Fitting an antibody to an exposed loop on a phage protein

An exposed loop between two helices poses a mixed chemical problem. Its backbone and acidic side chains need hydrogen-bond partners to replace any water they lose, while the hydrocarbon around them suits nonpolar contact. The target here, a phage protein, presents such a site, and the binder is an antibody Fv.

Target sequence: MIITGMKHFESVCQKKLVEWYNKNRSETPIDLGDVFIVWSCKTLQNYKCLVSTAVSGDGIYAEYTFNGDKQELYEDVYKKLTNTCHKDE

Starting design: VH: QVQLVQSGAEVKKPGASVKVSCKASGYDFEAWSIHWVRQAPGQGLEWMGRIYIYDGETKYAPRLQDRVTMTRDTSTSTVYMELSSLRSEDTAVYYCARLSIYNAGIADYWGQGTTVTVSS VL: DVVMTQSPLSLPVTLGQPASISCKSSQSLVRFNGKNGLNWFQQRPGQSPRRLIYEASNRDSGVPDRFSGSGSGTDFTLKISRVEAEDVGVYYCMQYLKAPLTFGQGTRLEIK

A model of the two together, with the target as the first chain:
């Protein structure tokens, strides 16, 4: 896989989450506009980003890491388990 | 401002084809699919299919999939719906729509409709 | 295909009175996230459809609060607490759980 910069990396990751989501979560596919970059960075040898969906209550995040030396993209998909408000005094 | 503007009314004979255009403006055209929905006179709404703009992938209603073709031209921000082998029961108003099925914060937008009349 | 059945198909109502429209699906519309894949649309005479309610119960922006949606699974209801003259038109439910997307037959709301 060839990545030509941060914007290209982000675009690839958004498309990957759409593909994963439509394979695993819905018979009626989501649009590319339904996913967005939460944050992204380049740290030495790696590009990394977190991609989320606008689908209400799905709890899905995906983390993408590109290893520049190996030219490999890793996809970690997470699901929110809990949401707790702590009102500690 | 989001707009979907469709081509004008068409009159066709049975067996012909029709191609309706839908020009989009006011949003990121490649980010959102376009759906086509038709409505026969005095009848309800029938979903015909959708096209993903960024890659051109389509999904058609099974009743129509052998006669319908949807395409897009990203350089003109225009979607086309072509229906072949027309029959009198294809007489309808044809709508293009940007439907936000999963993103509740984004509004739906509909074209003004295109009347297609198939008469023998 | 998921079949959507509306009742009544014709609904004459006196101005200021409530209206209620039923929509039933041939299978559950509950998605993996617990939300229902059902929207309500209004089509005024001579106009394109307009979304009123999404995910069975949420009003779209700019929709008056006299409109409300309820229900889950296979049984859904659209209510208008006080019908106004501008509410005349045809109301459709639509499921989006499975392709092909399917609509109910429509309910024509008229003022008596």
């Amino acid at each position: 896989m060839i990545i030509t910069g941060m914007k290209h990396f982000e675009s690839v990751c958004q498309k990957k989450l759409v593909e994963w989501y439509n394979k695993n979560r819905s018979e009626t596919p989501i649009d590319l506009g339904d996913v967005f970059i939460v944050w992204s960075c380049k740290t030495l040898q790696n590009y990394k980003c977190l991609v989320s969906t606008a689908v209400s209550g799905d709890g899905i995040y995906a983390e993408y890491t590109f290893n520049g030396d190996k030219q490999e993209l890793y996809e970690d998909v997470y699901k929110k388990l809990t949401n707790t408000c702590h009102k500690d005094e | 401002q989001v707009q979907l503007v469709q081509s004008g009314a068409e009159v066709k004979k049975p067996g012909a084809s029709v191609k309706v255009s839908c020009k989009a403006s006011g949003y990121d055209f490649e980010a959102w699919s376009i759906h086509w929905v038709r409505q026969a006179p005095g009848q309800g709404l029938e979903w015909m299919g959708r096209i993903y703009i960024y890659d051109g992938e389509t999904k058609y209603a099974p009743r129509l999939q052998d006669r319908v073709t949807m395409t897009r031209d990203t350089s003109t921000s225009t979607v086309y719906m072509e229906l072949s082998s027309l029959r009198s029961e294809d007489t309808a108003v044809y709508y293009c729509a940007r439907l936000s099925i999963y993103n509740a914060g984004i509004a739906d937008y509909w074209g003004q409709g295109t009347t297609v009349t198939v008469s023998s | 295909d998921v079949v959507m059945t509306q009742s009544p198909l014709s609904l004459p109502v006196t101005l200021g009175q409530p209206a209620s429209i039923s929509c039933k699906s041939s299978q559950s519309l509950v998605r993996f996230n617990g939300k229902n894949g059902l929207n309500w649309f209004q089509q005024r005479p001579g106009q394109s459809p307009r979304r009123l309610i999404y995910e069975a119960s949420n009003r779209d922006s700019g929709v008056p609060d006299r409109f409300s949606g309820s229900g889950s699974g296979t049984d859904f209801t659209l209510k208008i607490s006080r019908v106004e003259a501008e509410d005349v038109g045809v109301y459709y439910c639509m499921q989006y759980l499975k392709a092909p997307l399917t609509f109910g037959q429509g309910t024509r709301l008229e003022i008596k």

All structures and binding outcomes here are computed predictions, with no measurements behind them. Numbering runs sequentially along each chain rather than by an antibody scheme. Binder residues are labelled VH or VL, and unlabelled residues belong to the target. Each design is made from and compared with the reference, the best design so far, initially the starting sequence.

The first design swaps VH Ala31, VH Tyr54 and VL Lys98 each to Gly. In the reference, the alanine's backbone hydrogen-bonds to that of Gly33, the tyrosine rests against Lys15 and Leu32, and the lysine meets Glu27. With these swaps, predicted affinity falls. No reliable bound arrangement emerges; lost side-chain contact and floppier loops are plausible causes.

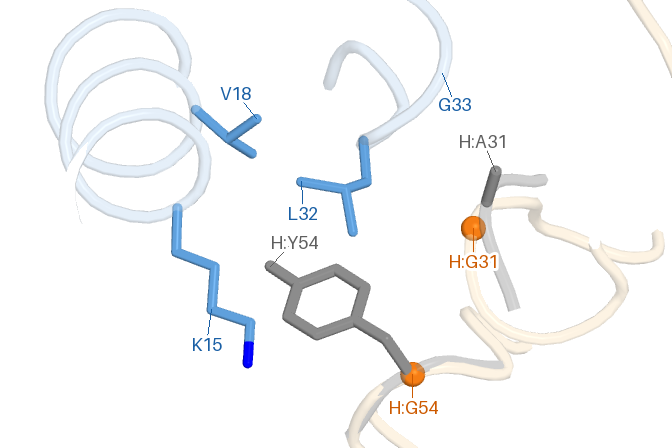
VH Ala31 to Gly and VH Tyr54 to Gly are overlaid on the reference pose near Lys15, Leu32 and Gly33, with old side chains gray, new ones orange and target residues blue. The close-ups each come from a single predicted structure, whose polar contacts are dashed; a bond that most other predictions lack is treated as absent in the text.

The next design combines VH Tyr102 to Val, VL Glu55 to Phe and VL Leu101 to Ile. The tyrosine bonds to the Thr28 backbone and covers Thr28, Pro29, Ile30 and Val55; the others only graze the target. Predicted affinity is similar to the reference's. Valine still reaches Thr28, Ile30 and Val55, suggesting that the ring is dispensable.

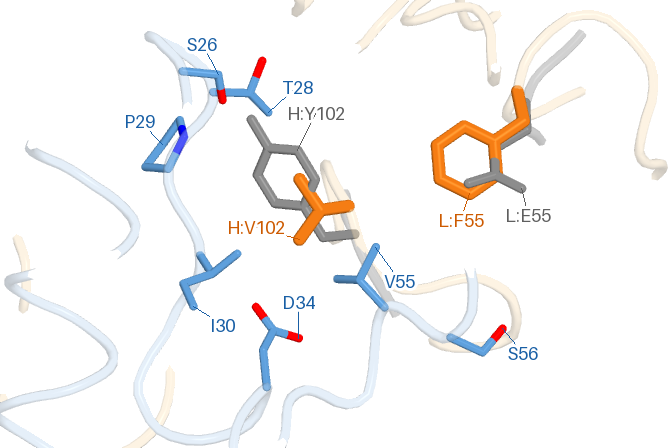
VH Tyr102 to Val and VL Glu55 to Phe appear with Thr28, Ile30, Val55 and Ser56.

VH Asn103 to Ile comes with VL Phe32 to Val. The asparagine touches Ala54, and the phenylalanine lies against Tyr21, Arg25 and Asp58. Modelled affinity is essentially unaltered. Isoleucine keeps the Ala54 contact, while valine trades the ring's packing for a backbone hydrogen bond to Glu27, which may compensate.

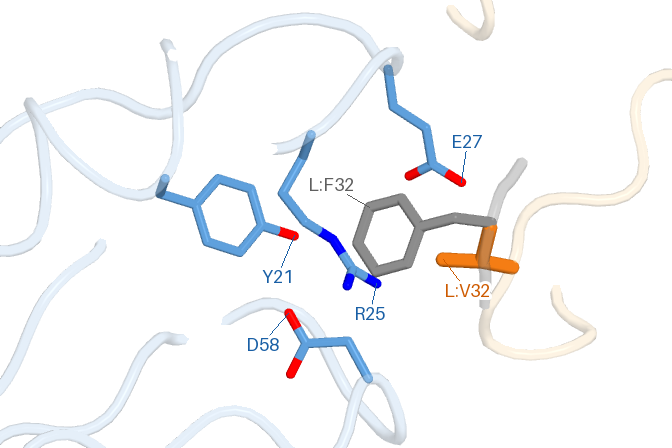
VL Phe32 to Val appears with Tyr21, Arg25, Glu27 and Asp58.

Another design swaps VH Leu99 to Met, VH Tyr102 to Asn and VH Asn103 to Val. These sit, respectively, at the edge of Asp31, along the Thr28 loop and against Ala54. The binder shows predicted parity with the reference. VH Asn102 bonds to the Pro29 backbone and touches Ile30, and valine adds contact with Asp34, so a smaller polar residue can apparently serve at the loop.

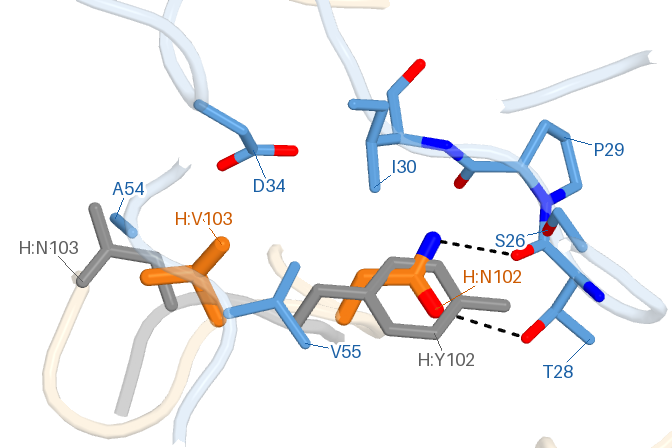
VH Tyr102 to Asn and VH Asn103 to Val appear with Pro29, Ile30, Asp34 and Ala54.

Next come VH Tyr52 to Lys, VH Asn103 to Ile and VL Glu55 to Asp. The tyrosine spans Pro29 to Asp31 and bonds to the Ile30 backbone; the asparagine meets Ala54 and the glutamate skims Ser56. With these swaps, expected affinity holds steady. Lysine hardly reaches the target, but a new salt bridge between VL Arg31 and Glu27 may offset the loss.

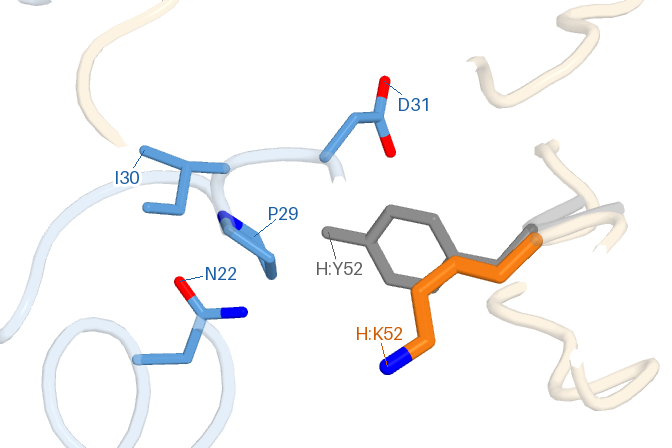
VH Tyr52 to Lys appears with Asn22, Pro29, Ile30 and Asp31.

VH Tyr102 to His is combined with VL Phe32 to Asp and VL Leu97 to Ile. The tyrosine and the leucine's backbone both bond to Thr28, and the phenylalanine leans on Arg25. Computed affinity is close to the reference's. Histidine hydrogen-bonds to Thr28 and Pro29, and aspartate pairs with Arg25. Repulsion from nearby Glu27 and loss of the leucine's bond may cancel these gains.

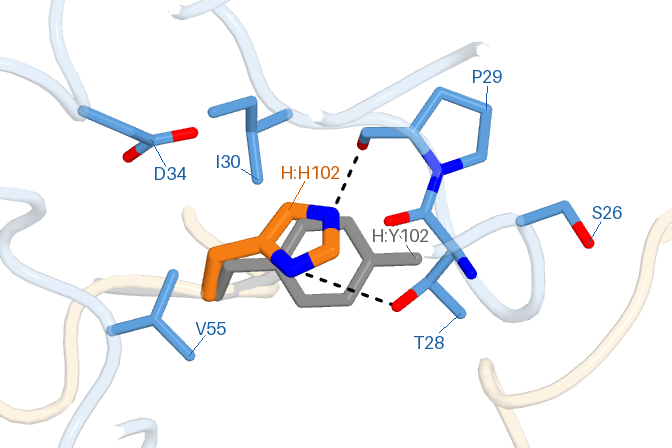
VH Tyr102 to His appears with Thr28, Pro29, Ile30 and Val55.

The following design swaps VH Ala31 to Lys, VH Ile101 to Leu and VH Asn103 to Arg, at positions touching Gly33, Thr28 and Ala54, respectively. Predicted affinity is improved, and this design becomes the reference. The lysine's backbone bonds to both Leu32 and Gly33, and arginine bonds to the Gly33 backbone, while leucine makes no lasting contact. A firmer hold on this short helix is a likely reason, though no single swap can be credited.

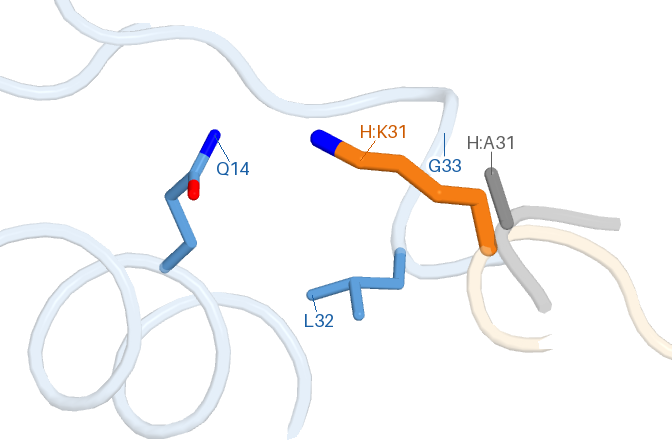
VH Ala31 to Lys appears with Gln14, Leu32 and Gly33.

On this background come VH Tyr54 to Met, VL Phe32 to Val and VL Tyr96 to Arg. The first ring covers Lys15 and Leu32, the second meets Tyr21, Arg25, Thr28 and Asp58, and the third brushes Glu27. The binder shows a predicted loss in affinity. Methionine keeps only Leu32, and valine again gives up the ring's packing. Since that valine was tolerated earlier, suspicion falls on the tyrosine swaps.

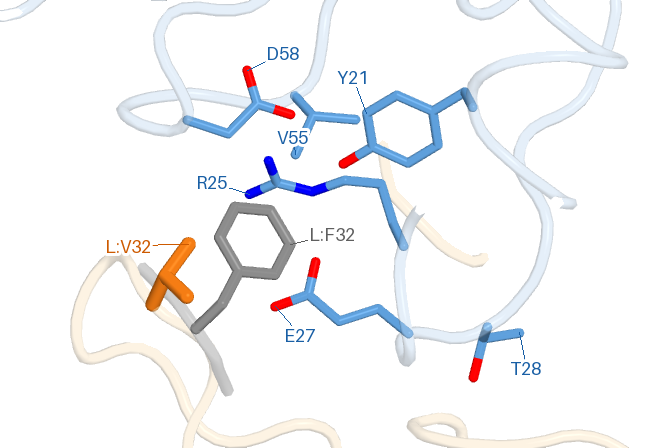
VL Phe32 to Val appears with Tyr21, Arg25, Glu27, Thr28 and Asp58.

VH Tyr102 to His is now paired with VL Lys35 to Val. The tyrosine here bonds to the Pro29 backbone and covers the loop and Val55; the lysine grazes Ser56. Predicted affinity holds steady. Histidine adds a bond to the Thr28 backbone but packs less widely, plausibly an even exchange.

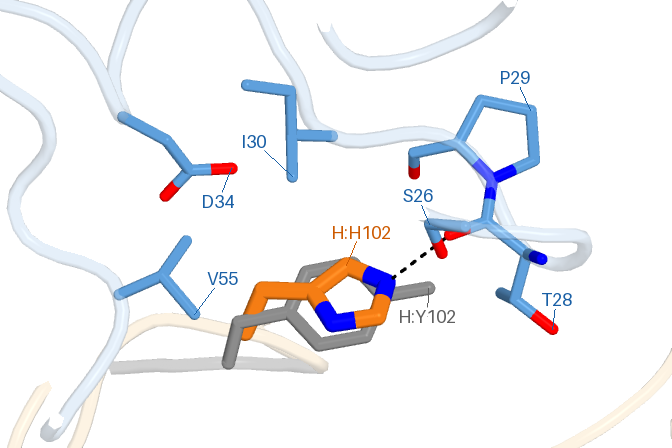
VH Tyr102 to His appears beside Thr28, Pro29, Ile30 and Val55.

Another design joins VH Tyr102 to His with VH Ala107 to Pro and VL Ala99 to Leu. The tyrosine lies along the loop, while neither alanine has a stable contact. Predicted affinity is higher, and all three swaps enter the reference. Histidine bonds to Ser26, Thr28 and, through its backbone, Ser56. Leucine lies against Glu27 and Thr28 and makes a backbone bond to Glu27. Because histidine brought no gain in earlier company, the leucine may matter, as may loop stiffening by the noncontacting proline.

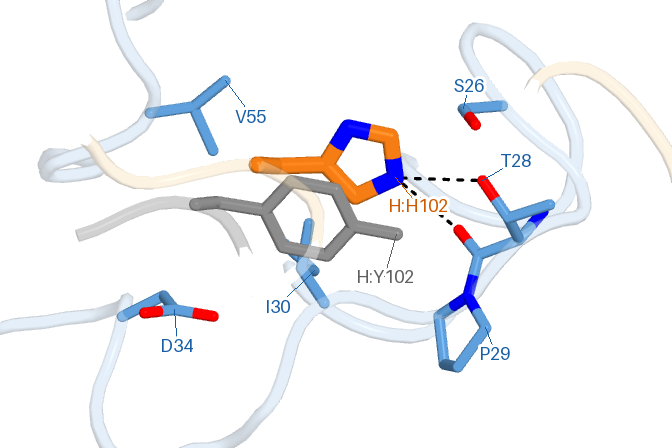
VH Tyr102 to His appears with Ser26, Thr28, Ile30 and Val55.

Next are VH Tyr54 to Ala, VL Phe32 to Tyr and VL Glu55 to Thr. The old residues respectively cover Lys15 and Leu32, occupy the patch around Tyr21, and skim Ser56. Modelled affinity is compromised. VL Tyr32 gains a hydrogen bond to Tyr21, but alanine scarcely reaches Leu32. Removal of the VH ring is again a likely cause.

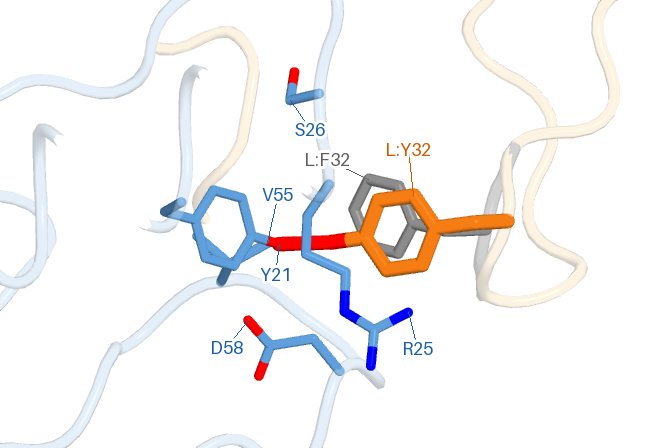
VL Phe32 to Tyr appears with Tyr21, Arg25 and Asp58.

VH Lys31 to Arg accompanies VL Phe32 to Gln. The lysine holds Leu32 and Gly33, and the phenylalanine touches Tyr21, Arg25, Ser26, Val55 and Asp58. The prediction is parity with the reference. Arginine adds bonds to Gln14 and the Leu32 and Val35 backbones, and glutamine bonds to Arg25. These may only repay the cost of displaced water and lost packing.

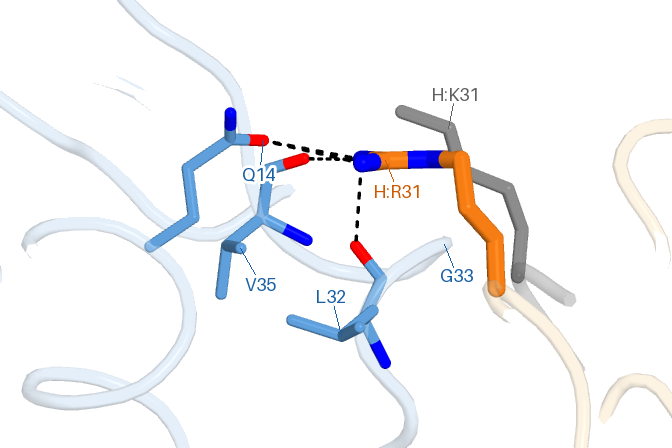
VH Lys31 to Arg appears with Gln14, Leu32, Gly33 and Val35.

The next design swaps VH His102 to Asn, VH Arg103 to Phe and VL Phe32 to Arg. Histidine grips the Thr28 loop, the old arginine now forms a salt bridge with Asp34, and the old phenylalanine adjoins Arg25. Expected affinity holds steady. VH Asn102 bonds to Pro29 and Asp34, VH Phe103 meets Phe36 and Ala54, and VL Arg32 pairs with Glu27 despite approaching the like-charged Arg25. One set of interactions seems to replace another.

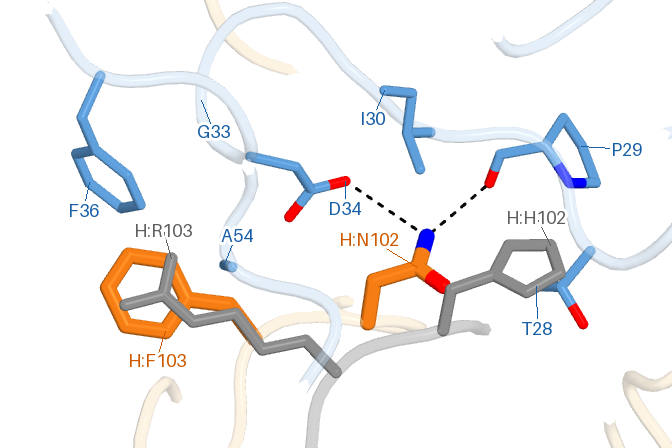
VH His102 to Asn and VH Arg103 to Phe appear with Pro29, Asp34, Phe36 and Ala54.

VH Arg50 to Glu comes with VH Leu101 to Thr and VL Leu97 to Tyr. Both VH residues rest on Pro29, while the VL leucine brushes Glu27 and Thr28. Predicted affinity is lower than the reference's. Both VH positions lose their packing, and tyrosine adds little. Reversing a charge near the acidic Asp31 may also hurt.

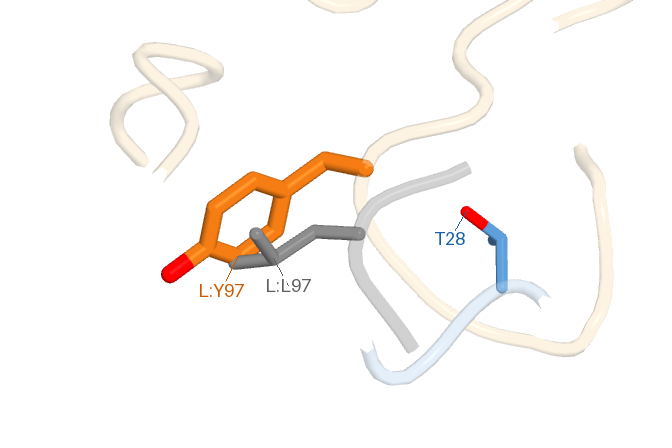
VL Leu97 to Tyr appears beside Thr28.

Another design swaps VH Lys31 to Tyr, VH Arg103 to Tyr and VL Arg31 to Val. The lysine holds Leu32 and Gly33, the VH arginine engages Gly33, Asp34 and Ala54, and the VL arginine grazes Val55. Computed affinity is reduced. VH Tyr31 preserves the backbone bonds, but VH Tyr103 keeps only Ala54. Other designs tolerate losing the Asp34 salt bridge, so removing three positive charges beside an acidic site may explain more.

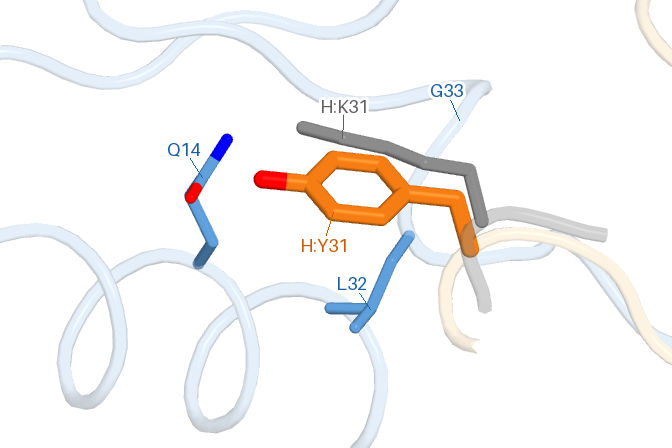
VH Lys31 to Tyr appears with Gln14, Leu32 and Gly33.

VH His102 to Phe is paired with VL Ala99's replacement, VL Leu99, going to Asn. Histidine bonds to Ser26, Thr28 and Ser56, and leucine contacts Glu27 and Thr28. The binder shows predicted parity with the reference. Phenylalanine keeps only Ile30 and Val55, and asparagine loses contact. VH Arg50 gains a salt bridge with Asp31, but the contacts do not fully explain this tolerance.

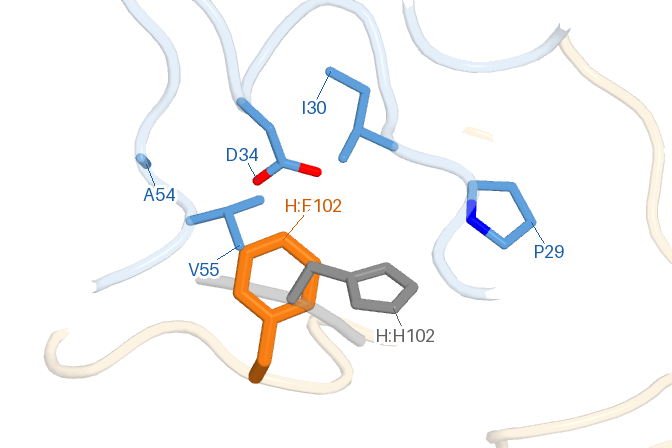
VH His102 to Phe appears near Ile30 and Val55, with the old binder overlaid on the new pose.

VH Tyr52 to Arg comes with VH Arg103 to Asn. The tyrosine bonds to Asn22 and the Ile30 backbone and rests on Pro29 and Asp31; the arginine engages Gly33, Asp34 and Ala54. With these swaps, predicted affinity rises, and the design becomes the reference. Yet VH Arg52 only skims Val18 and Asn22, and VH Asn103 keeps just Ala54. The contacts do not explain the gain.

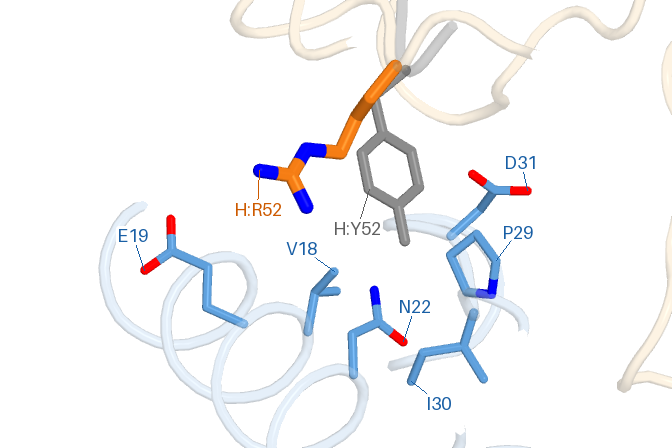
VH Tyr52 to Arg appears with Val18, Glu19, Asn22 and Asp31.

The next design combines VH Ala104 to Glu, VL Val30 to Leu and VL Leu97 to Ile. Of the old residues, only the leucine brushes the target, at Glu27 and Thr28. Predicted affinity is similar, so the reference stands. Glutamate gains a hydrogen bond to Ser56, perhaps worth no more than the water it displaces, and the VL swaps add no contact.

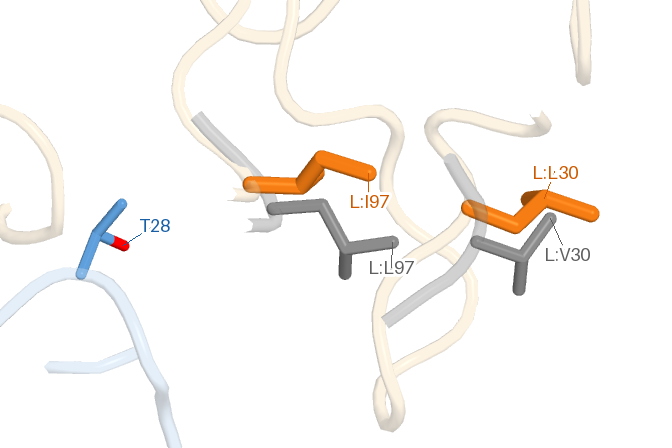
VL Leu97 to Ile and VL Val30 to Leu appear with Thr28.

The best design overall therefore carries VH Ala31 to Lys, VH Tyr52 to Arg, VH Ile101 to Leu, VH Tyr102 to His, VH Ala107 to Pro and VL Ala99 to Leu, with VH Asn103 restored. It is predicted to be far better than the start, with moderate confidence in its interface.

Final design: VH: QVQLVQSGAEVKKPGASVKVSCKASGYDFEKWSIHWVRQAPGQGLEWMGRIRIYDGETKYAPRLQDRVTMTRDTSTSTVYMELSSLRSEDTAVYYCARLSLHNAGIPDYWGQGTTVTVSS VL: DVVMTQSPLSLPVTLGQPASISCKSSQSLVRFNGKNGLNWFQQRPGQSPRRLIYEASNRDSGVPDRFSGSGSGTDFTLKISRVEAEDVGVYYCMQYLKLPLTFGQGTRLEIK

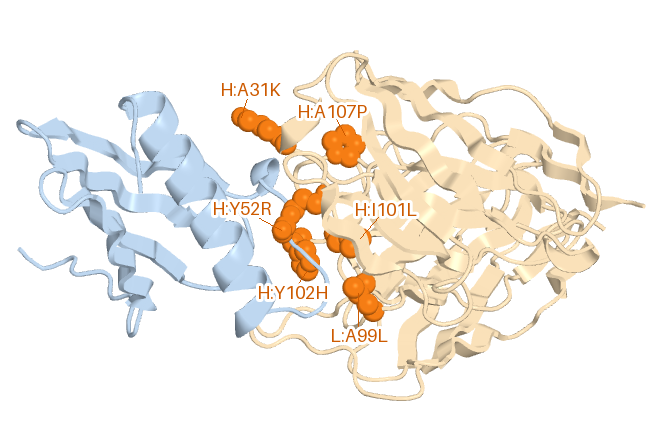
The final complex shows the target in pale blue, the binder in pale orange and side chains that differ from the start as orange spheres.

The predictions favor a binder that follows the target from Thr28 to Gly33 with hydrogen bonds. VH Lys31 holds the Leu32 and Gly33 backbones, VH Ser33 bonds to Asp31 beside the packed ring of VH Trp32, and VH His102 and the VL Tyr96 backbone hold Thr28. Around these, VL Leu99 covers Thr28 and Pro29, and VH Tyr54 covers Lys15 and Leu32.

The favored side chains are tyrosine at VH 54, a long basic residue at VH 31, and arginine at VH 50 and VH 52, the latter without a clear structural reason. VH 102 accepts varied residues, all of which reach Ile30, while VH 103 and VL 32 tolerate both polar and nonpolar choices. The predictions discourage trimming VH Tyr54, making VH 50 acidic or stripping several positive charges together, and extra hydrogen bonds alone often bring no predicted gain. Since every design changes several residues, each of these preferences remains an inference.